Biochemist: Which surface of the target does the binder cover? Here are the sequences.

Target, a BLUF domain-containing protein from Paracoccus: MTSDLADIEGLAYYLYRSAARPGLNGEDLQLILSSARRRNQSLGLTGCLHHEDGLFFQWLEGPADGLREVVALLEADERHQDLLVLDQGALQHRRFQDWRMRFSDRDRASLMDWFAGSDSSTVHRGDYVGGVVAFMMSVTV

Starting minibinder: MEEEKLKIFFYALSIAFSKGDLKGFREYVWDLMIFAFELNIPSKEFKDKIKEFKKQYKEMKKKQ

Co-folded model of the target and the binder:
């Protein structure tokens, strides 16, 4: 049974990728980050956002109530499209507890370089998800 | 068919590689990964192709 946030009462996570709206620039990114950090602080959420080649990859974690609220906002957000849930579920321990939203982009670290350097396949769903998570955990800022 | 779309992605990668078009190559890789994720295709069938595009990507980066 695939996990769904609606059935989770405690700590949860949500991992997705999406395509940034064409024409989105650095000023737009800063506005996205500042509003996400404010919202995360008020809802008890932590996480990271990676932007590379016009794609967003985001891990969000925290109390399931707040997470569901943010997920609904993400699904309606016109600043990106083609949202694809990569994984979601219950979480025992936060992975980004010091970060209201840690940000990285291709100048800091490249997800594609990470996949190219790994020994694992990236076509199987589990390997792709695991690779994205491992990359996010490897980035230091 | 979805399998034919995967072949088209791999063909596009080989063309971008032959032209030295790293930007185009990266775009096709992202599309391939999402398409393969949605299909949940067993990795065994595409293992050699995955190894090939990783090798091609690394070679293109060295030329920069």
């Amino acid at each position: 049974m695939t996990s769904d946030l609606a059935d989770i009462e405690g700590l949860a996570y949500y991992l997705y990728r999406s395509a940034a709206r064409p024409g989105l620039n650095g000023e737009d990114l800063q506005l996205i980050l500042s509003s996400a950090r404010r919202r995360n602080q008020s809802l008890g959420l932590t996480g990271c956002l990676h932007h590379e080649d016009g794609l967003f990859f985001q891990w969000l974690e925290g109390p399931a109530d707040g997470l569901r609220e943010v997920v609904a906002l993400l699904e309606a957000d016109e600043r990106h499209q083609d949202l694809l849930v990569l994984d979601q579920g219950a979480l025992q321990h936060r992975r980004f507890q010091d970060w209201r939203m840690r940000f990285s982009d291709r100048d800091r670290a490249s997800l594609m370089d990470w996949f190219a350097g790994s020994d694992s396949s990236t076509v199987h769903r589990g390997d792709y998800v695991g690779g994205v998570v491992a990359f996010m955990m490897s980035v230091t800022v | 068919m979805e399998e034919e779309k995967l072949k088209i992605f791999f063909y596009a990668l080989s063309i971008a590689f032959s032209k030295g078009d790293l930007k185009g190559f990266r775009e096709y890789v992202w599309d391939l990964m999402i398409f393969a994720f949605e299909l949940n295709i067993p990795s065994k069938e595409f293992k050699d192709k995955i190894k090939e595009f990783k090798k091609q990507y690394k070679e293109m980066k060295k030329k920069q």

Structural biologist: Its second and third helices cover several target strands and the neighboring helices and loops. That surface mixes nonpolar side chains, such as Leu84, Met112 and Val123, with charged ones, such as Asp53, Arg106 and Asp113. All structures and binding effects here are computed, not measured, and may be mistaken.

Biochemist: What does Lys47 to Glu do in the binder's third helix?

Structural biologist: It ranks better and gives us the working design. Lys had no stable contact; Glu rests against target Val123, as binder Pro42 and Phe46 now do. The binder may fit that loop more closely.

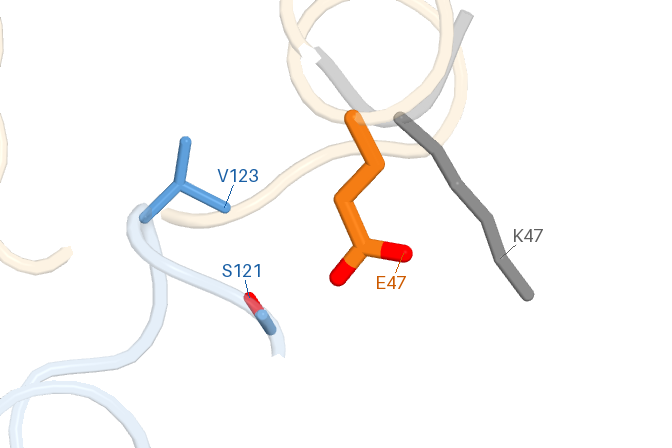
Lys47 to Glu near target Ser121 and Val123, with the old side chain gray, the new one orange and target residues blue. These views use one predicted model apiece and draw its polar contacts as dashes; a bond that most other predictions lack is treated as absent in the text.

Biochemist: And Glu38 to Leu, in the second helix, with Glu47 to Leu?

Structural biologist: Predicted affinity is lower. Position 38 loses its backbone hydrogen bond to target Arg125, and Leu47 only grazes target Ser121 and Val123. Either substitution could be responsible.

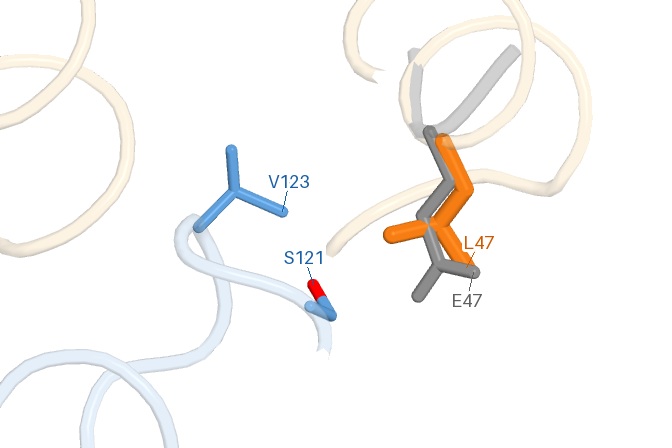
Glu47 to Leu beside target Ser121 and Val123.

Biochemist: How about Lys54 to Glu, in the third helix?

Structural biologist: It ranks far worse. Lys donates hydrogen bonds to the backbone of target Phe115, Ser118 and Ser120. A carboxylate cannot donate to those carbonyls, which likely explains the drop, although Glu stays against target Ala116 and bonds to Thr122.

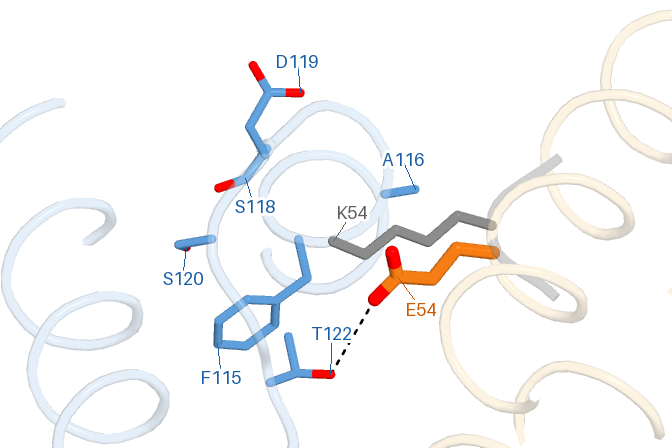
Lys54 to Glu with target Phe115, Ala116, Ser118, Ser120 and Thr122.

Biochemist: What about Lys23 to Glu, Met33 to Gln and Ala36 to Ile, all in the second helix?

Structural biologist: The set is predicted to improve binding and joins the working design. Unlike Lys, Glu23 forms a salt bridge with target Arg106, despite nearby Asp53. Gln33 keeps target Tyr128 but gives up Phe115 and Thr122, while Ile36 offers target Val123 a larger nonpolar partner. Their contributions cannot be separated.

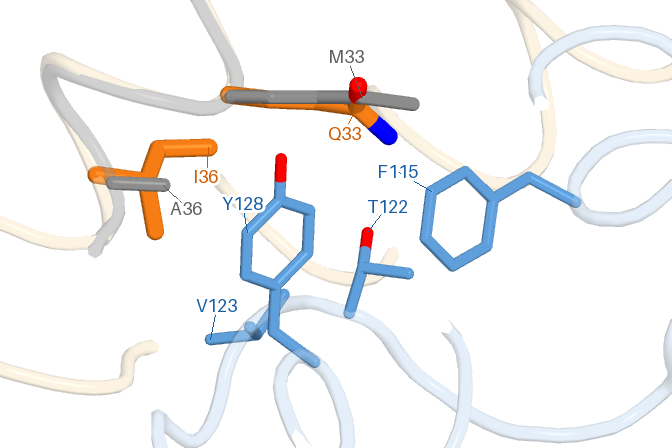
Met33 to Gln and Ala36 to Ile with target Phe115, Thr122, Val123 and Tyr128.

Biochemist: Suppose we then change Glu23 to Arg and Ile36 to Pro?

Structural biologist: That candidate ranks far worse, with no reliable placement on the target. Arg might repel target Arg106, the former salt-bridge partner, and proline might break the helix where Ile met target Val123.

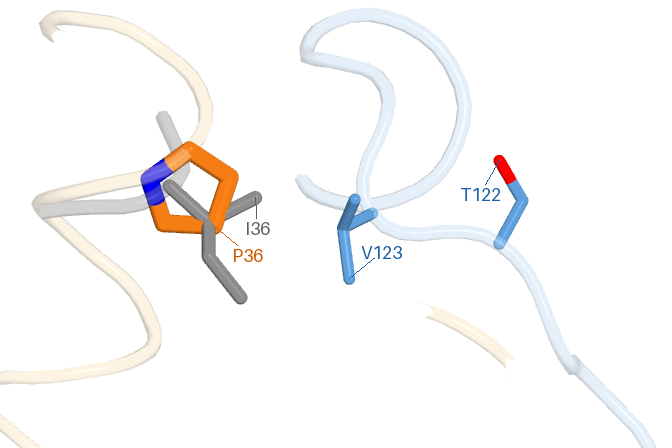
Ile36 to Pro near target Thr122 and Val123.

Biochemist: And Arg26 to Ile with Trp30 to Asn, in the same helix?

Structural biologist: Predicted affinity is about the same, so neither is kept. Ile26 touches target Asp53 and Met112 but loses the salt bridges to Glu52 and Asp53. Of Trp's broad packing, Asn30 retains only target Leu55, while its backbone bonds to target Arg17. New hydrogen bonds from binder Gln33 to target Thr122 may compensate.

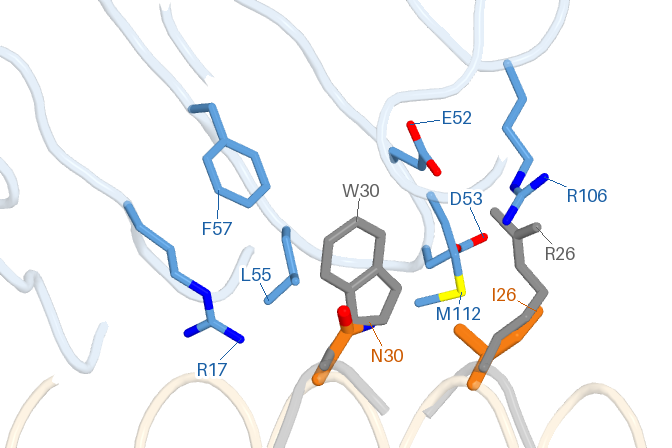
Trp30 to Asn and Arg26 to Ile with target Arg17, Glu52, Asp53, Leu55 and Met112.

Biochemist: What happens with Glu38 to Phe, Pro42 to Leu and Phe46 to Ile?

Structural biologist: Together they are computed to be unfavorable. Phe38, Leu42 in the loop and Ile46 in the third helix still meet target Leu84, His124 and Val123, respectively, and Phe38 adds a backbone bond to target Arg125. The contacts don't explain the decline.

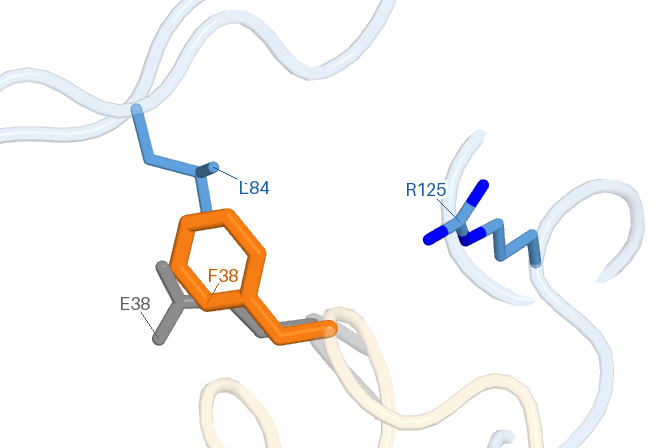
Glu38 to Phe beside target Leu84 and Arg125.

Biochemist: What of Ile34 to Gly and Ile50 to Ala, in the second and third helices?

Structural biologist: This candidate ranks better and becomes the working design. Gly34 largely gives up packing against target Arg17 and Leu84; position 50 only brushes target Thr122 and Val123 either way. Less bulk may let neighbors settle: binder Trp30 gains a backbone bond to target Arg17, and binder Gln33 touches target Thr122 and hydrogen-bonds to Tyr128.

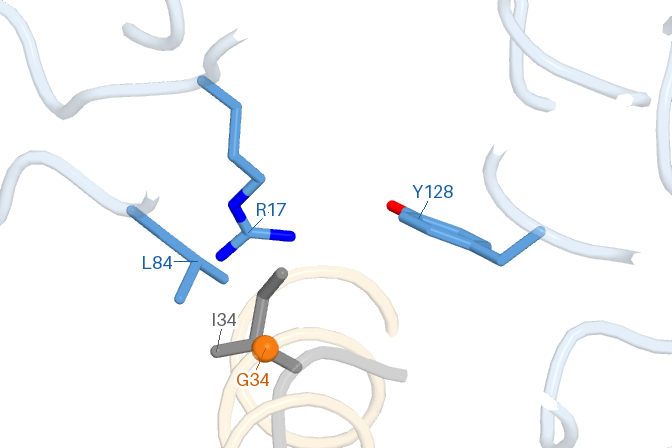
Ile34 to Gly with target Arg17, Leu84 and Tyr128.

Biochemist: And Tyr57 to Lys, in the third helix?

Structural biologist: Predicted affinity is much lower. Tyr lies against target Met112, Asp113 and Ala116 and hydrogen-bonds to Asp113; Lys finds no lasting partner. Binder Lys54 also loses its bonds to target Phe115 and Ser120, suggesting that the ring holds this helix in place.

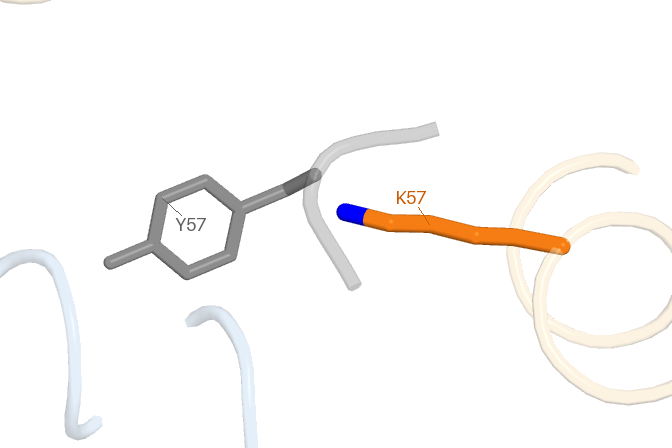
Tyr57 to Lys, with the old binder laid onto the new pose and no target residue close enough to draw.

Biochemist: How does Ile41 to Val fare in the loop?

Structural biologist: It ranks about the same and is not adopted. Neither side chain holds a target contact.

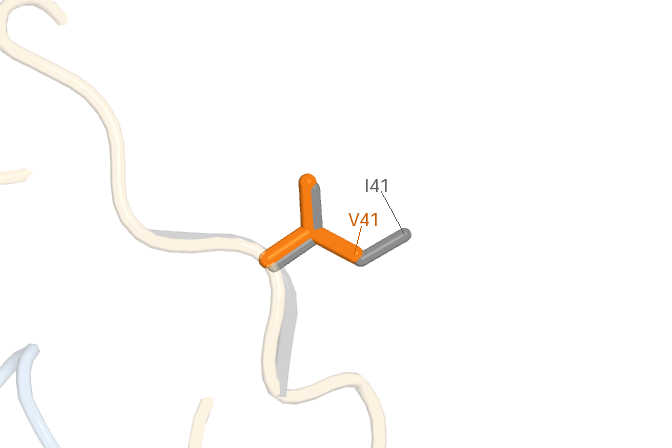
Ile41 to Val, with no target residue close enough to draw.

Biochemist: And next door, Pro42 to Thr?

Structural biologist: It is predicted to impair binding. Pro sits against target His124, whereas Thr just skims Val123. Binder Phe37, Glu38 and Asn40 lose packing too, so proline's rigidity may organize this turn.

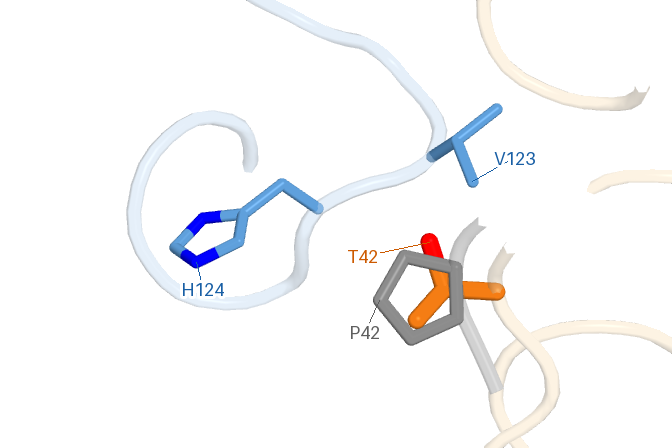
Pro42 to Thr beside target Val123 and His124.

Biochemist: What about Phe37 to Ile, late in the second helix?

Structural biologist: It is computed to be roughly neutral, and Phe stays. Ile trades target Leu84, Leu86 and Val129 for Val123, keeping Arg125 and Tyr128. A smaller nonpolar group apparently suffices.

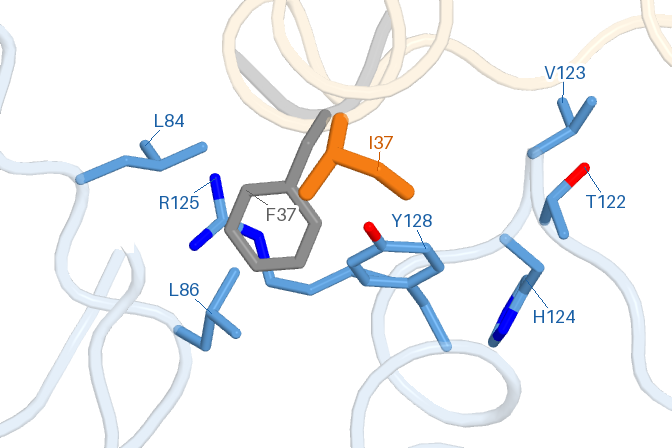
Phe37 to Ile with target Leu84, Leu86, Val123, Arg125 and Tyr128.

Biochemist: And Glu38 to Asp?

Structural biologist: Predicted affinity hardly changes, so we keep Glu. The shorter acid still reaches target Leu84 and adds a backbone bond to Arg125, without evident benefit.

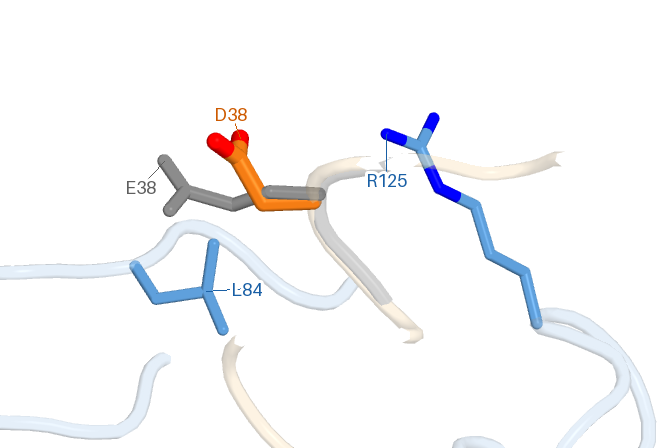
Glu38 to Asp beside target Leu84 and Arg125.

Biochemist: Then Leu39 to Asn, at the end of that helix?

Structural biologist: It ranks level with the working design, which stands. Neither residue engages the target steadily, though binder Glu38 regains its backbone bond to target Arg125.

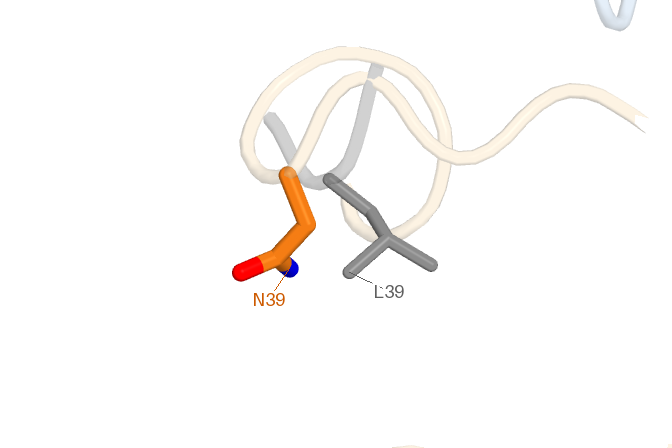
Leu39 to Asn, with no target residue close enough to draw.

Biochemist: What about Arg26 to Tyr, Phe37 to Asp and Lys61 to Arg?

Structural biologist: They are computed to be strongly unfavorable, leaving no trustworthy pose. Previously Arg26 paired with target Glu52 and Asp53, and third-helix Lys61 with target Asp113. Putting a charge where Phe37 met the target's leucines is a plausible cause, but it isn't isolated.

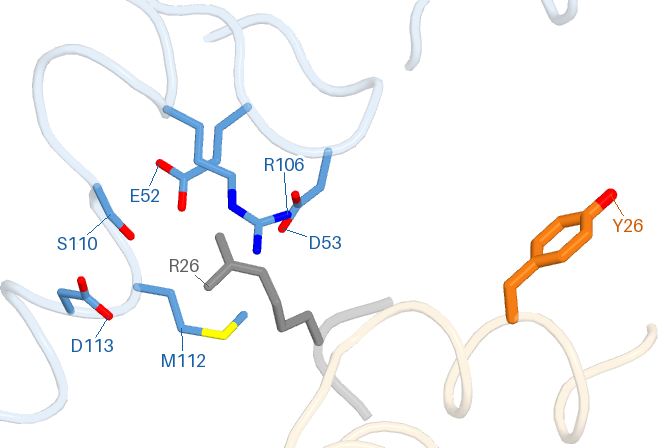
Arg26 to Tyr, with the variant laid onto the earlier pose near target Glu52, Asp53, Arg106 and Met112.

Biochemist: And Gln33 to Tyr?

Structural biologist: It ranks about equally and isn't carried forward. Tyr keeps the packing against target Thr122 and Tyr128 but loses the hydrogen bond to Tyr128, which therefore seems dispensable.

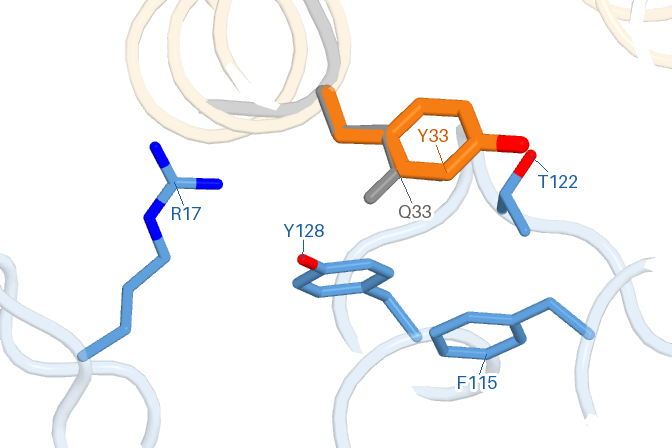
Gln33 to Tyr with target Arg17, Phe115, Thr122 and Tyr128.

Biochemist: How about Lys7 to Gln, Phe37 to Ile and Glu38 to Lys?

Structural biologist: Predicted affinity is essentially unchanged, as is the working design. Position 7, in the first helix, engages nothing on the target. Ile37 again shifts toward target Val123, and Lys38 meets target Leu84 as Glu did, suggesting that charge matters little there.

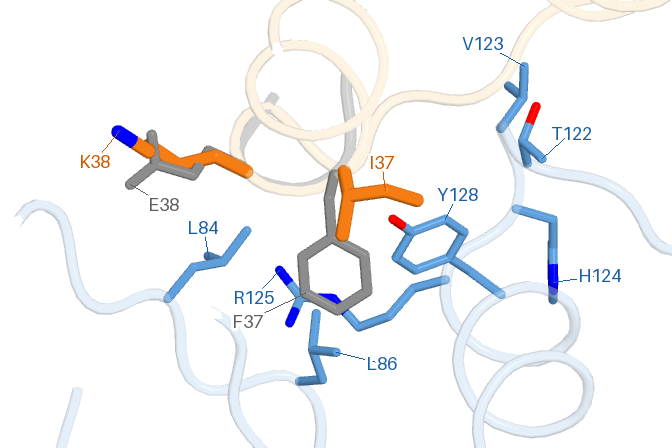
Phe37 to Ile and Glu38 to Lys with target Leu84, Leu86, Val123, Arg125 and Tyr128.

Biochemist: And Glu38 to Lys with Pro42 to Thr?

Structural biologist: The pair ranks worse. Lys38 scarcely reaches target Leu84, and Thr42 loses target His124. Since Thr42 is also unfavorable alone, it is the likelier cause.

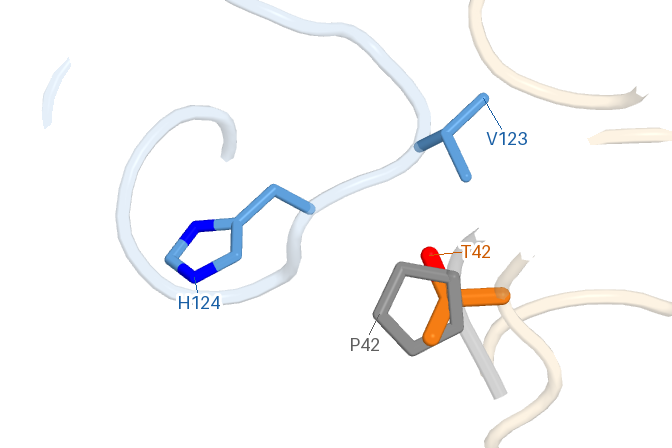
Pro42 to Thr near target Val123 and His124.

Biochemist: Which design comes out best overall?

Structural biologist: The one carrying Lys23 to Glu, Met33 to Gln, Ile34 to Gly, Ala36 to Ile, Lys47 to Glu and Ile50 to Ala. It ranks far better than the start, with a confidently predicted interface.

Final sequence: MEEEKLKIFFYALSIAFSKGDLEGFREYVWDLQGFIFELNIPSKEFEDKAKEFKKQYKEMKKKQ

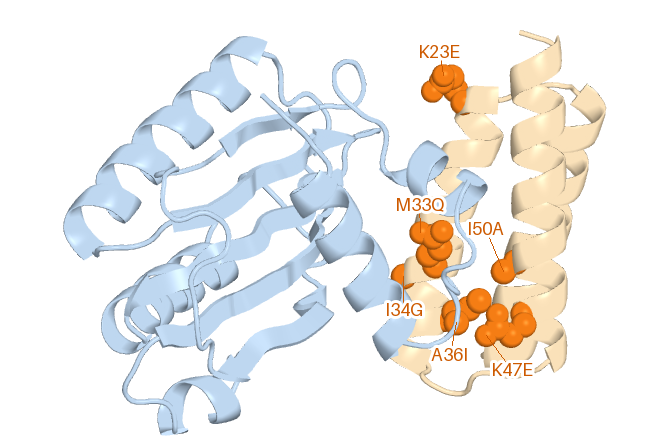
The final complex, with the target pale blue, the binder pale orange and side chains that differ from the start as orange spheres.

Biochemist: So what does this target want from a binder?

Structural biologist: The predictions most clearly favor binder Lys54 donating hydrogen bonds to the target backbone, Tyr57 lying against target Met112, Asp113 and Ala116, and Pro42 beside target His124. They also favor Glu47 near target Ser121 and Val123, and a nonpolar residue at binder position 37 against target Arg125 and Tyr128.

Binder Glu23 facing target Arg106, Gln33 and Ile36 are favored as a group, as are small residues at 34 and 50. Binder Arg26 and Trp30 make broad contacts, yet replacing both is tolerated.

The predictions argue against Glu at 54, Lys at 57 and Thr at 42. On weaker evidence from combined substitutions, they also disfavor Arg at 23, Pro at 36 and Asp at 37.